Side-chain replacements in a nanobody against a Flavobacterium DUF4296 protein

The target is a DUF4296 domain-containing protein from Flavobacterium: MKKIVVLFIFTLLACSENPVKKPKNLLDEETMENILFDVAVLQAAQANSPQILQNNNINHKDYIYKKYKIDSVTFHENNKYYAGDVRKFKHLHKRILERLEKLQQAK

The starting binder is a nanobody (VHH) of 117 residues: EVQLVESGGGLVQPGGSLTLSCAASGFSIINLPMAWYRQAPGKKRELVAYINDVRTAIYMKSVKGRFTISRDNAKNSVYLQMNSLRAEDTAVYYCAAIFPGGRDYYWGQGTLVTVSS

Structure prediction before any mutation:
């Protein structure tokens, strides 16, 4: 089975070049983990069955923003903030990998 | 009481079809990802199909194009339409709900699907 998480994690790392400032709407680690997990699952679904996403008329970012009641600015600022804290970033992605493995292997 | 109850399993010939149903009680599935898993004798339990609350779905490679997961939130139920069944699809099929936080899975009791001549 493909290692979906590896690709997603590496693309997130490419986003931050600046000193990280605290977002106006700081999301807690649990919420950020859930957002990033859902993004990883949606990316896997798109690769697996692109026509299902198109048939359901689902925009990945619209889904995420509606579900978590955030806008693109909030997501972008939090993504930069968490990516800028190496320890938090590693911890979040370890947990996301564990959840993706559990989803795939039913532990 | 929180329950997931699978039904619709049985004996079917290769090439045949079955529809599995999973009825949830004691909680609403409307905002939860749901999934079908299967476990064949001597094998690990494996993801067959996953569907989130907006009907985005993922399938394991060997069932893609043959199986369809769907949900009916009004009936608090999830379904697996299985077409073109093969002997390798023989397994106990389990319905699962994935609760917020992603660490807690609720499992049904399973329903046996046997594909044999």

The site is a largely helical surface of the target. In the starting design, the binder's CDR2 lies against a mostly nonpolar patch that includes target Val41, Leu42, Ala45 and Tyr63. CDR3 and several framework residues meet the target near its C-terminus, from Lys102 to Ala106, combining packing with hydrogen bonds to the target backbone.

All structures here are computed, so every effect on binding is a prediction and not a measurement. Each variant makes one replacement in the working design, meaning the best design so far, and is compared with it.

1. What does N52V do in the binder's CDR2? Predicted binding is reduced. Binder Asn52 makes only glancing contact with target Leu42 and Tyr63, and the valine variant cannot be placed on the target with confidence. So light a contact does not explain the loss, though a branched, nonpolar side chain may disturb a loop shape that asparagine supports. Asn52 stays.

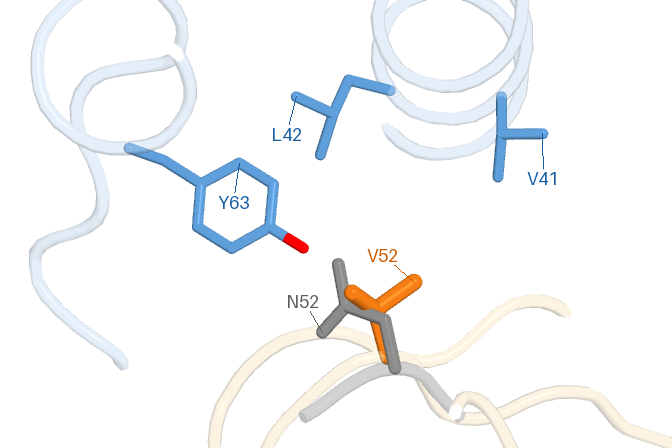
N52V is laid onto the earlier design's pose, with the old side chain in gray, the new one in orange and target Val41, Leu42 and Tyr63 in blue. Dashes in these pictures mark polar contacts in a single prediction; the text counts only contacts that most of the models share.

2. How does the design respond to Y50W, also in CDR2? This replacement is predicted to diminish binding. Binder Tyr50 rests against target Val41 and Leu103, bridging parts of the target that are far apart in sequence. With tryptophan, no reliable bound arrangement emerges. The larger ring system is still aromatic, but it may not fit the space that tyrosine occupies, and the working design keeps Tyr50.

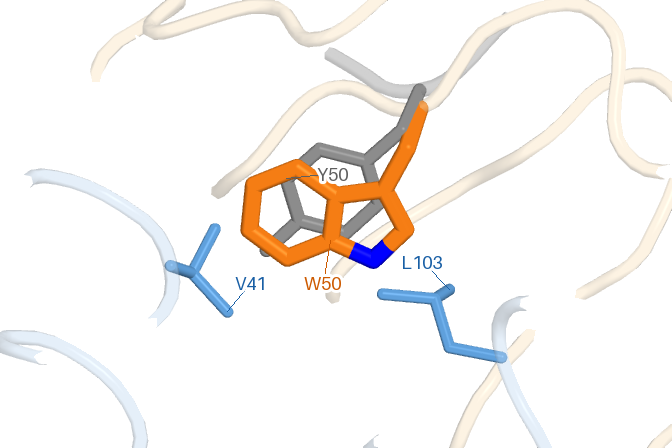
Y50W is shown with target Val41 and Leu103.

3. What happens with Y105L in CDR3? The variant has reduced predicted binding. Binder Tyr105 lies against target Lys102 and forms a hydrogen bond to the backbone of target Leu103, whereas the leucine variant has no dependable placement. Leucine is hydrophobic but has neither a flat ring nor a hydroxyl, and losing either could account for the result. Tyr105 is retained.

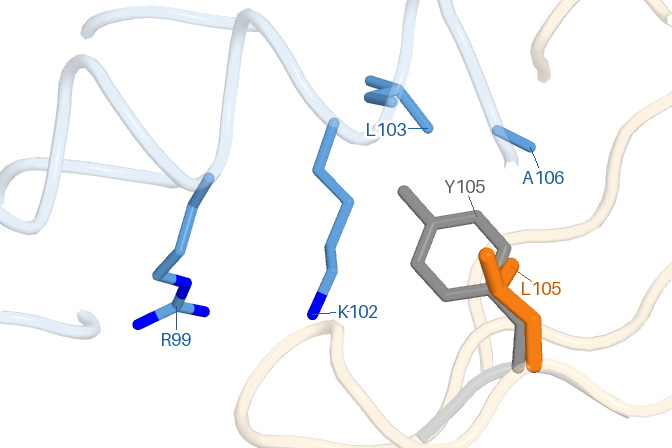
Y105L is shown among target Arg99, Lys102, Leu103 and Ala106.

4. How does N52Y fare in CDR2? Predicted binding is reduced. The faint contact of binder Asn52 with target Leu42 and Tyr63 gives way to a complex too uncertain to interpret. Since both compact valine and bulky tyrosine do worse, this position may need a small polar residue for reasons that its target contacts do not reveal. The working design is still the starting one.

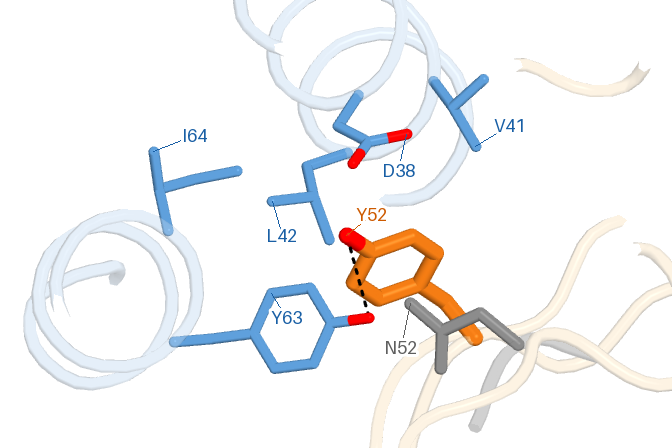
N52Y appears with target Asp38, Val41, Leu42, Tyr63 and Ile64.

5. What is the effect of V54I in CDR2? Predicted binding is improved. Binder Val54 sits against target Ile58 and Tyr63, while isoleucine keeps only the contact with Tyr63. Its extra carbon may give a closer fit to the aromatic ring, which would make the quality of packing more important here than its spread. V54I enters the working design.

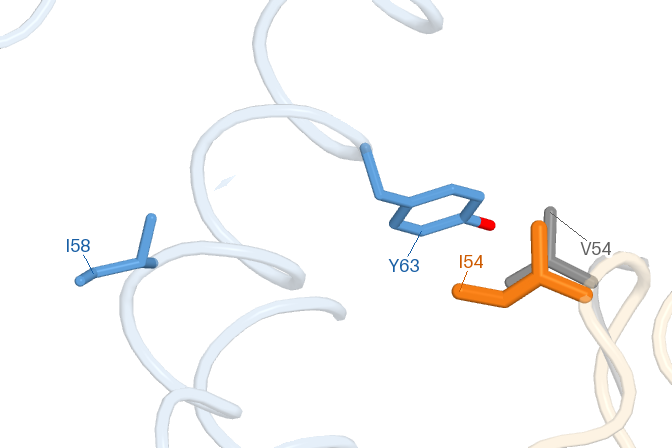
V54I is shown beside target Ile58 and Tyr63.

6. What follows from G101Y in CDR3? Predicted binding is essentially unchanged. Binder Gly101 only grazes target Asn34 and Arg99. Tyrosine reaches further, settling against target Glu30 and Asn34 and forming a hydrogen bond to Asn34. These new contacts may merely repay the cost of displacing water from a polar surface. The working design keeps Gly101.

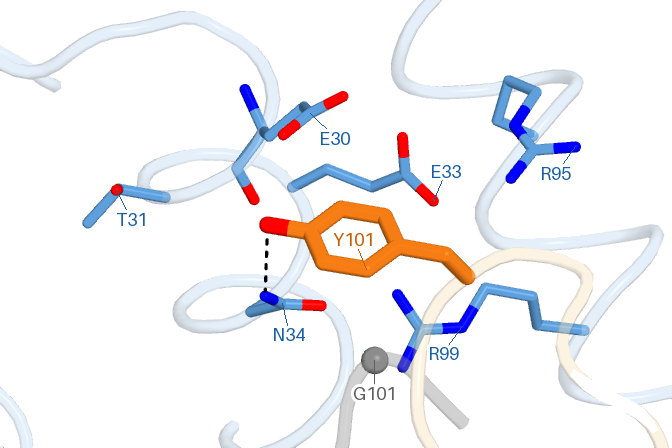
G101Y is shown with target Glu30, Thr31, Glu33, Asn34, Arg95 and Arg99.

7. How does T56L in CDR2 compare with the working design? Predicted binding stays about the same. Binder Thr56 leans on target Leu42, and leucine contacts target Ile52 instead. Exchanging one hydrophobic partner for another appears to be an even trade, so Thr56 remains.

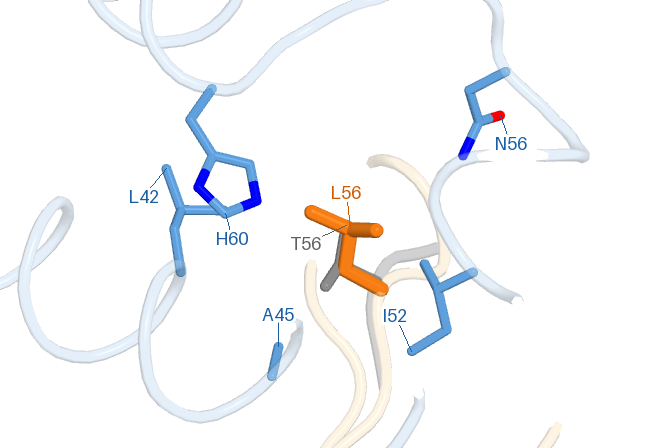
T56L appears among target Leu42, Ala45, Ile52, Asn56 and His60.

8. What does R103I do in CDR3? It is predicted to diminish binding. Binder Arg103 makes a backbone hydrogen bond with target Lys102 but also lies near the like charge of target Arg95. Isoleucine removes that possible repulsion, yet the variant finds no convincing position on the target. A branched hydrophobic residue may be poorly suited to such charged surroundings. Arg103 is kept.

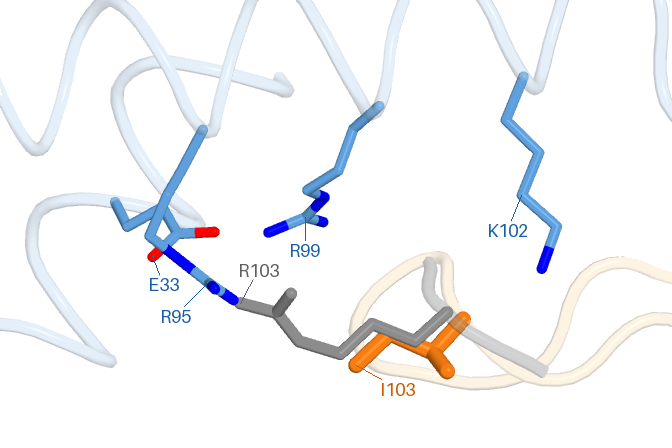
R103I is shown with target Glu33, Arg95, Arg99 and Lys102.

9. What comes of G101N in CDR3? The replacement leaves predicted binding about level. Where binder Gly101 brushes target Asn34 and Arg99, asparagine makes no lasting contact with the target. Its amide can donate and accept hydrogen bonds, but it seems to find no steady partner across the interface. It is not carried forward.

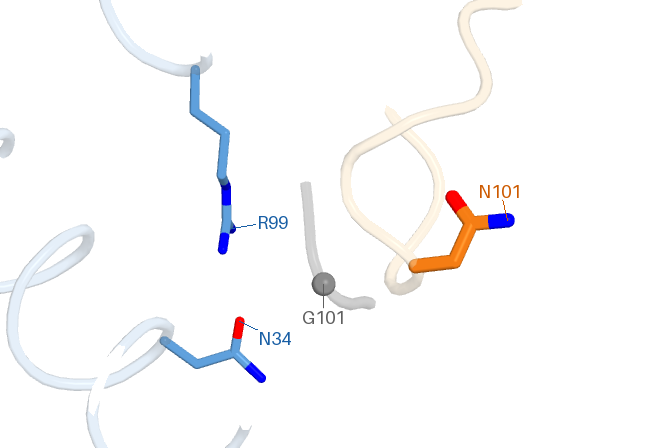
G101N is shown near target Asn34 and Arg99.

10. And what of G101S at the same position? Predicted binding is again effectively unchanged. In place of glycine's slight contact with target Asn34 and Arg99, binder Ser101 has a backbone hydrogen bond with Arg99. With tyrosine, asparagine and serine all neutral, this position appears tolerant of side chains while gaining little from them. Glycine stays.

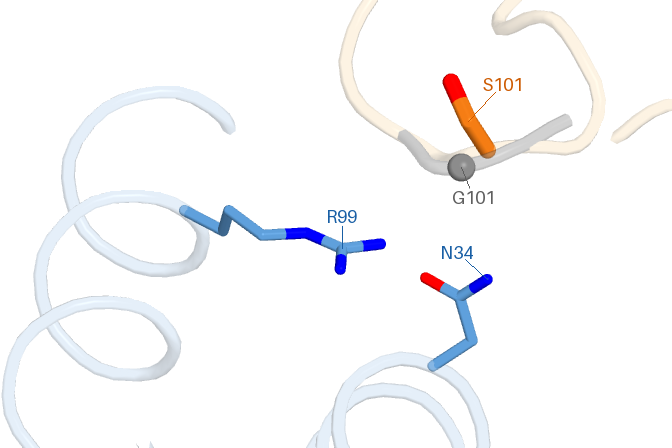
G101S appears beside target Asn34 and Arg99.

11. How does A57T in CDR2 affect the design? It is predicted to boost binding. Binder Ala57 skims target Ala45, Asn48 and Ser49, and threonine likewise only skims Ala45 and Asn48, so local contacts do not explain the gain. Over in CDR3, however, binder Arg103 acquires a salt bridge with target Glu30 and a hydrogen bond to target Asn34. Threonine may act indirectly, adjusting how the nanobody sits on the site. A57T joins V54I in the working design.

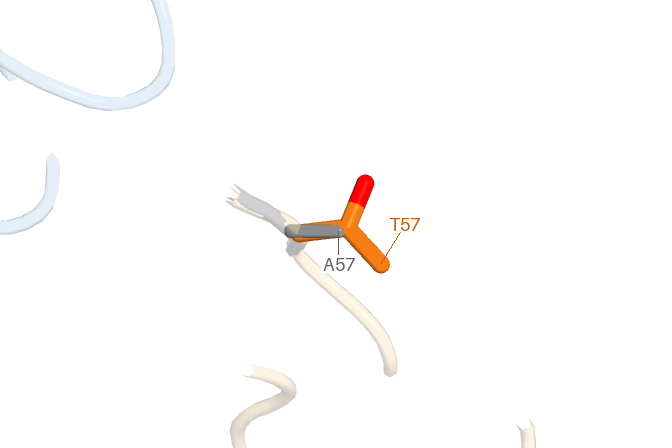
A57T is shown in close-up, with no target residue near enough to be drawn.

12. What happens with I58T, the next position along CDR2? Predicted binding is greatly reduced. Binder Ile58 presses against target Ala45, and with threonine the modeled complex becomes unreliable. Threonine keeps the branching of isoleucine but is shorter and carries a hydroxyl. The size of the loss suggests that this spot on the target helix needs substantial nonpolar cover. Ile58 is retained.

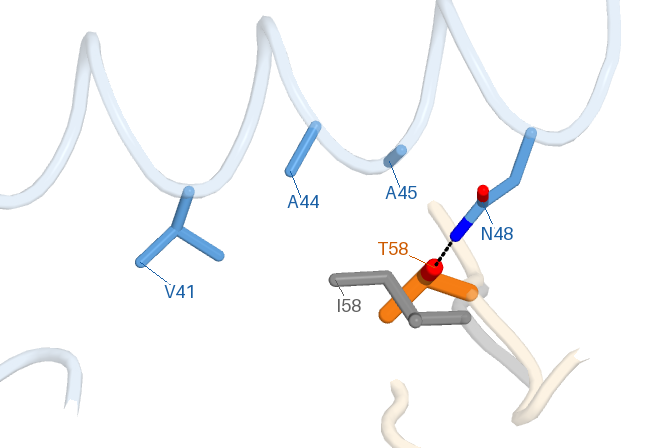
I58T is shown with target Val41, Ala44, Ala45 and Asn48.

13. Where does I54F in CDR2 leave the design? Predicted binding is reduced. Binder Ile54 rests on target Tyr63, and phenylalanine keeps that contact while also reaching target Asn59. Touching more of the target is therefore no guarantee of a gain. Isoleucine outperforms both the smaller valine and the larger phenylalanine, which suggests a preference for a particular size and shape. Ile54 stays.

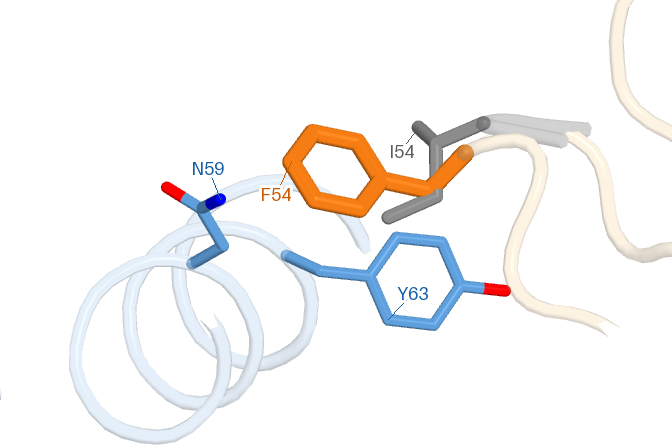
I54F appears next to target Asn59 and Tyr63.

14. What does the charge reversal R103E do in CDR3? Predicted binding is roughly unchanged. In the working design, binder Arg103 forms salt bridges with target Glu30 and Glu33, hydrogen bonds to Asn34 and lies against Arg99, but it is close to the positive charges of target Arg95 and Arg99. Glutamate trades these interactions for a salt bridge with Arg95 and keeps the backbone hydrogen bond with target Lys102. Binder Gly101 also loses its backbone hydrogen bond with target Arg99. This patch carries both charges, which may be why it accepts either sign although isoleucine fared poorly earlier. Arg103 remains.

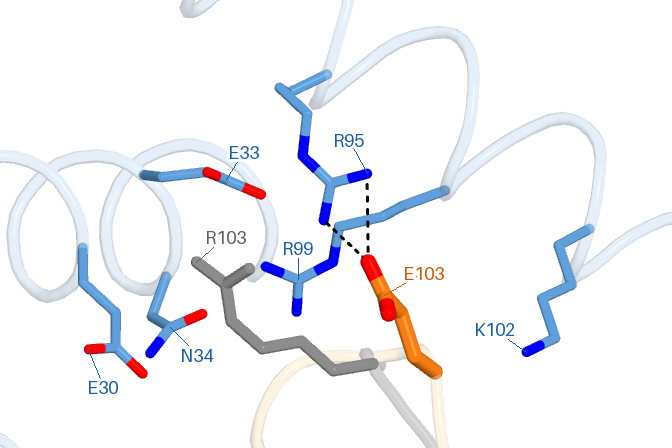
R103E is shown among target Glu30, Glu33, Asn34, Arg95, Arg99 and Lys102.

15. How does Y105N fare in CDR3? The replacement is predicted to diminish binding. Binder Tyr105 contacts target Lys102 and Ala106 and hydrogen bonds to the backbone of target Leu103, while asparagine holds no stable contact. The losses spread along the loop: binder Gly101 gives up its backbone hydrogen bond with target Arg99, and binder Arg103 its salt bridges with target Glu30 and Glu33. Neither hydrophobic leucine nor polar asparagine substitutes for tyrosine, whose reach, ring and hydroxyl may together hold CDR3 in place. Tyr105 is kept.

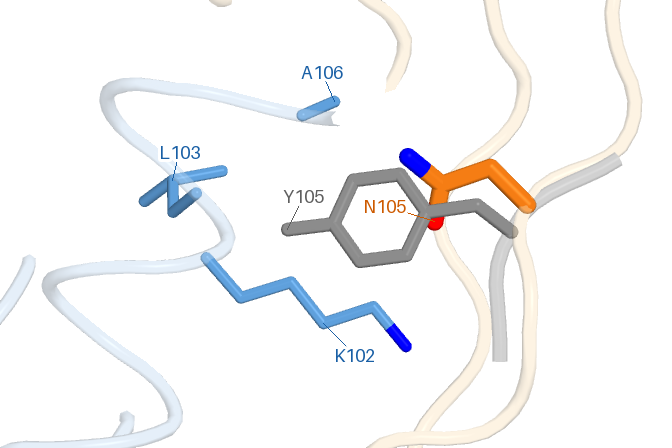
Y105N is shown with target Lys102, Leu103 and Ala106.

16. What is the effect of D53E in CDR2? Predicted binding is improved. Binder Asp53 lies against target Tyr63 and hydrogen bonds to it. Glutamate preserves those interactions and adds a salt bridge with target Lys67, while binder Ile58 gains packing against target Ala44. The extra methylene probably lets the same negative charge reach the lysine without leaving the tyrosine. D53E is carried forward.

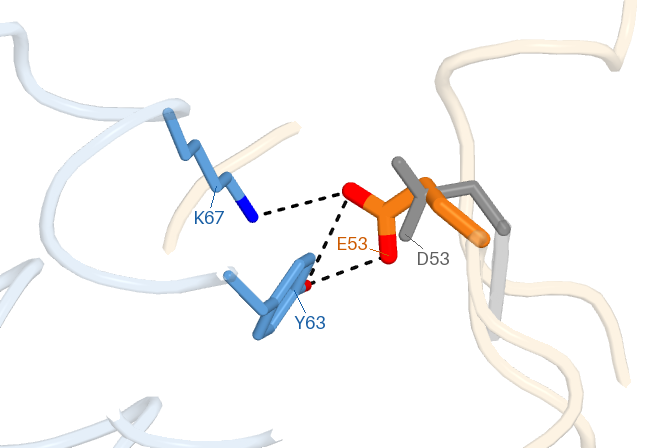
D53E is shown beside target Tyr63 and Lys67.

The best design overall combines D53E, V54I and A57T: EVQLVESGGGLVQPGGSLTLSCAASGFSIINLPMAWYRQAPGKKRELVAYINEIRTTIYMKSVKGRFTISRDNAKNSVYLQMNSLRAEDTAVYYCAAIFPGGRDYYWGQGTLVTVSS

Its predicted binding is greatly improved over the start, and its interface is modeled with moderate confidence.

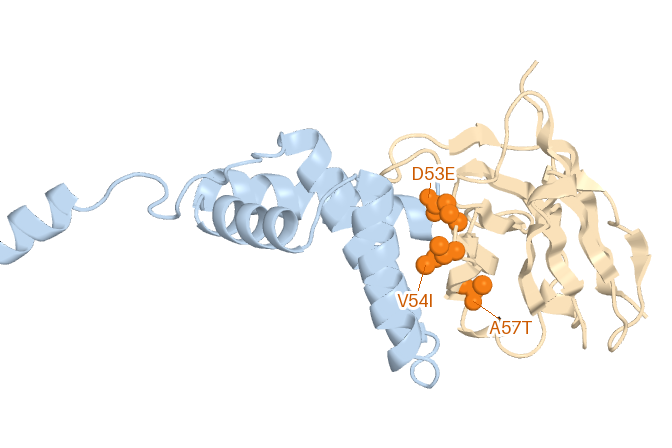
The whole final complex is shown with the target in pale blue, the binder in pale orange and the side chains changed by D53E, V54I and A57T as orange spheres.

What does this target want from a binder? In CDR2, the predictions favor close, well-sized packing. Binder Tyr50 spans target Val41 and Leu103, binder Ile58 covers target Ala44, Ala45 and Asn48, and a medium-sized aliphatic residue, binder Ile54, meets target Tyr63. They also favor an acid at binder position 53 that is long enough to reach target Lys67. Binder Asn52 and Thr57 are preferred despite little direct contact, perhaps for their effect on loop shape or placement.

In CDR3, the predictions favor tyrosine at position 105, against target Lys102, Leu103 and Ala106, and a charged residue of either sign at binder position 103. Framework residues Tyr37, Leu47 and Trp107 also hold the target's C-terminal end, and binder Lys64 hydrogen bonds to the backbone of target Asn48, although no variant tests these positions. The replacements tried at binder positions 56 and 101 make little difference.

The predictions argue against larger aromatic rings at binder positions 50 and 54, valine or tyrosine at 52, isoleucine at 103, and leucine or asparagine at 105. Above all, they argue against exchanging the binder's nonpolar Ile58 for a smaller, polar residue such as threonine.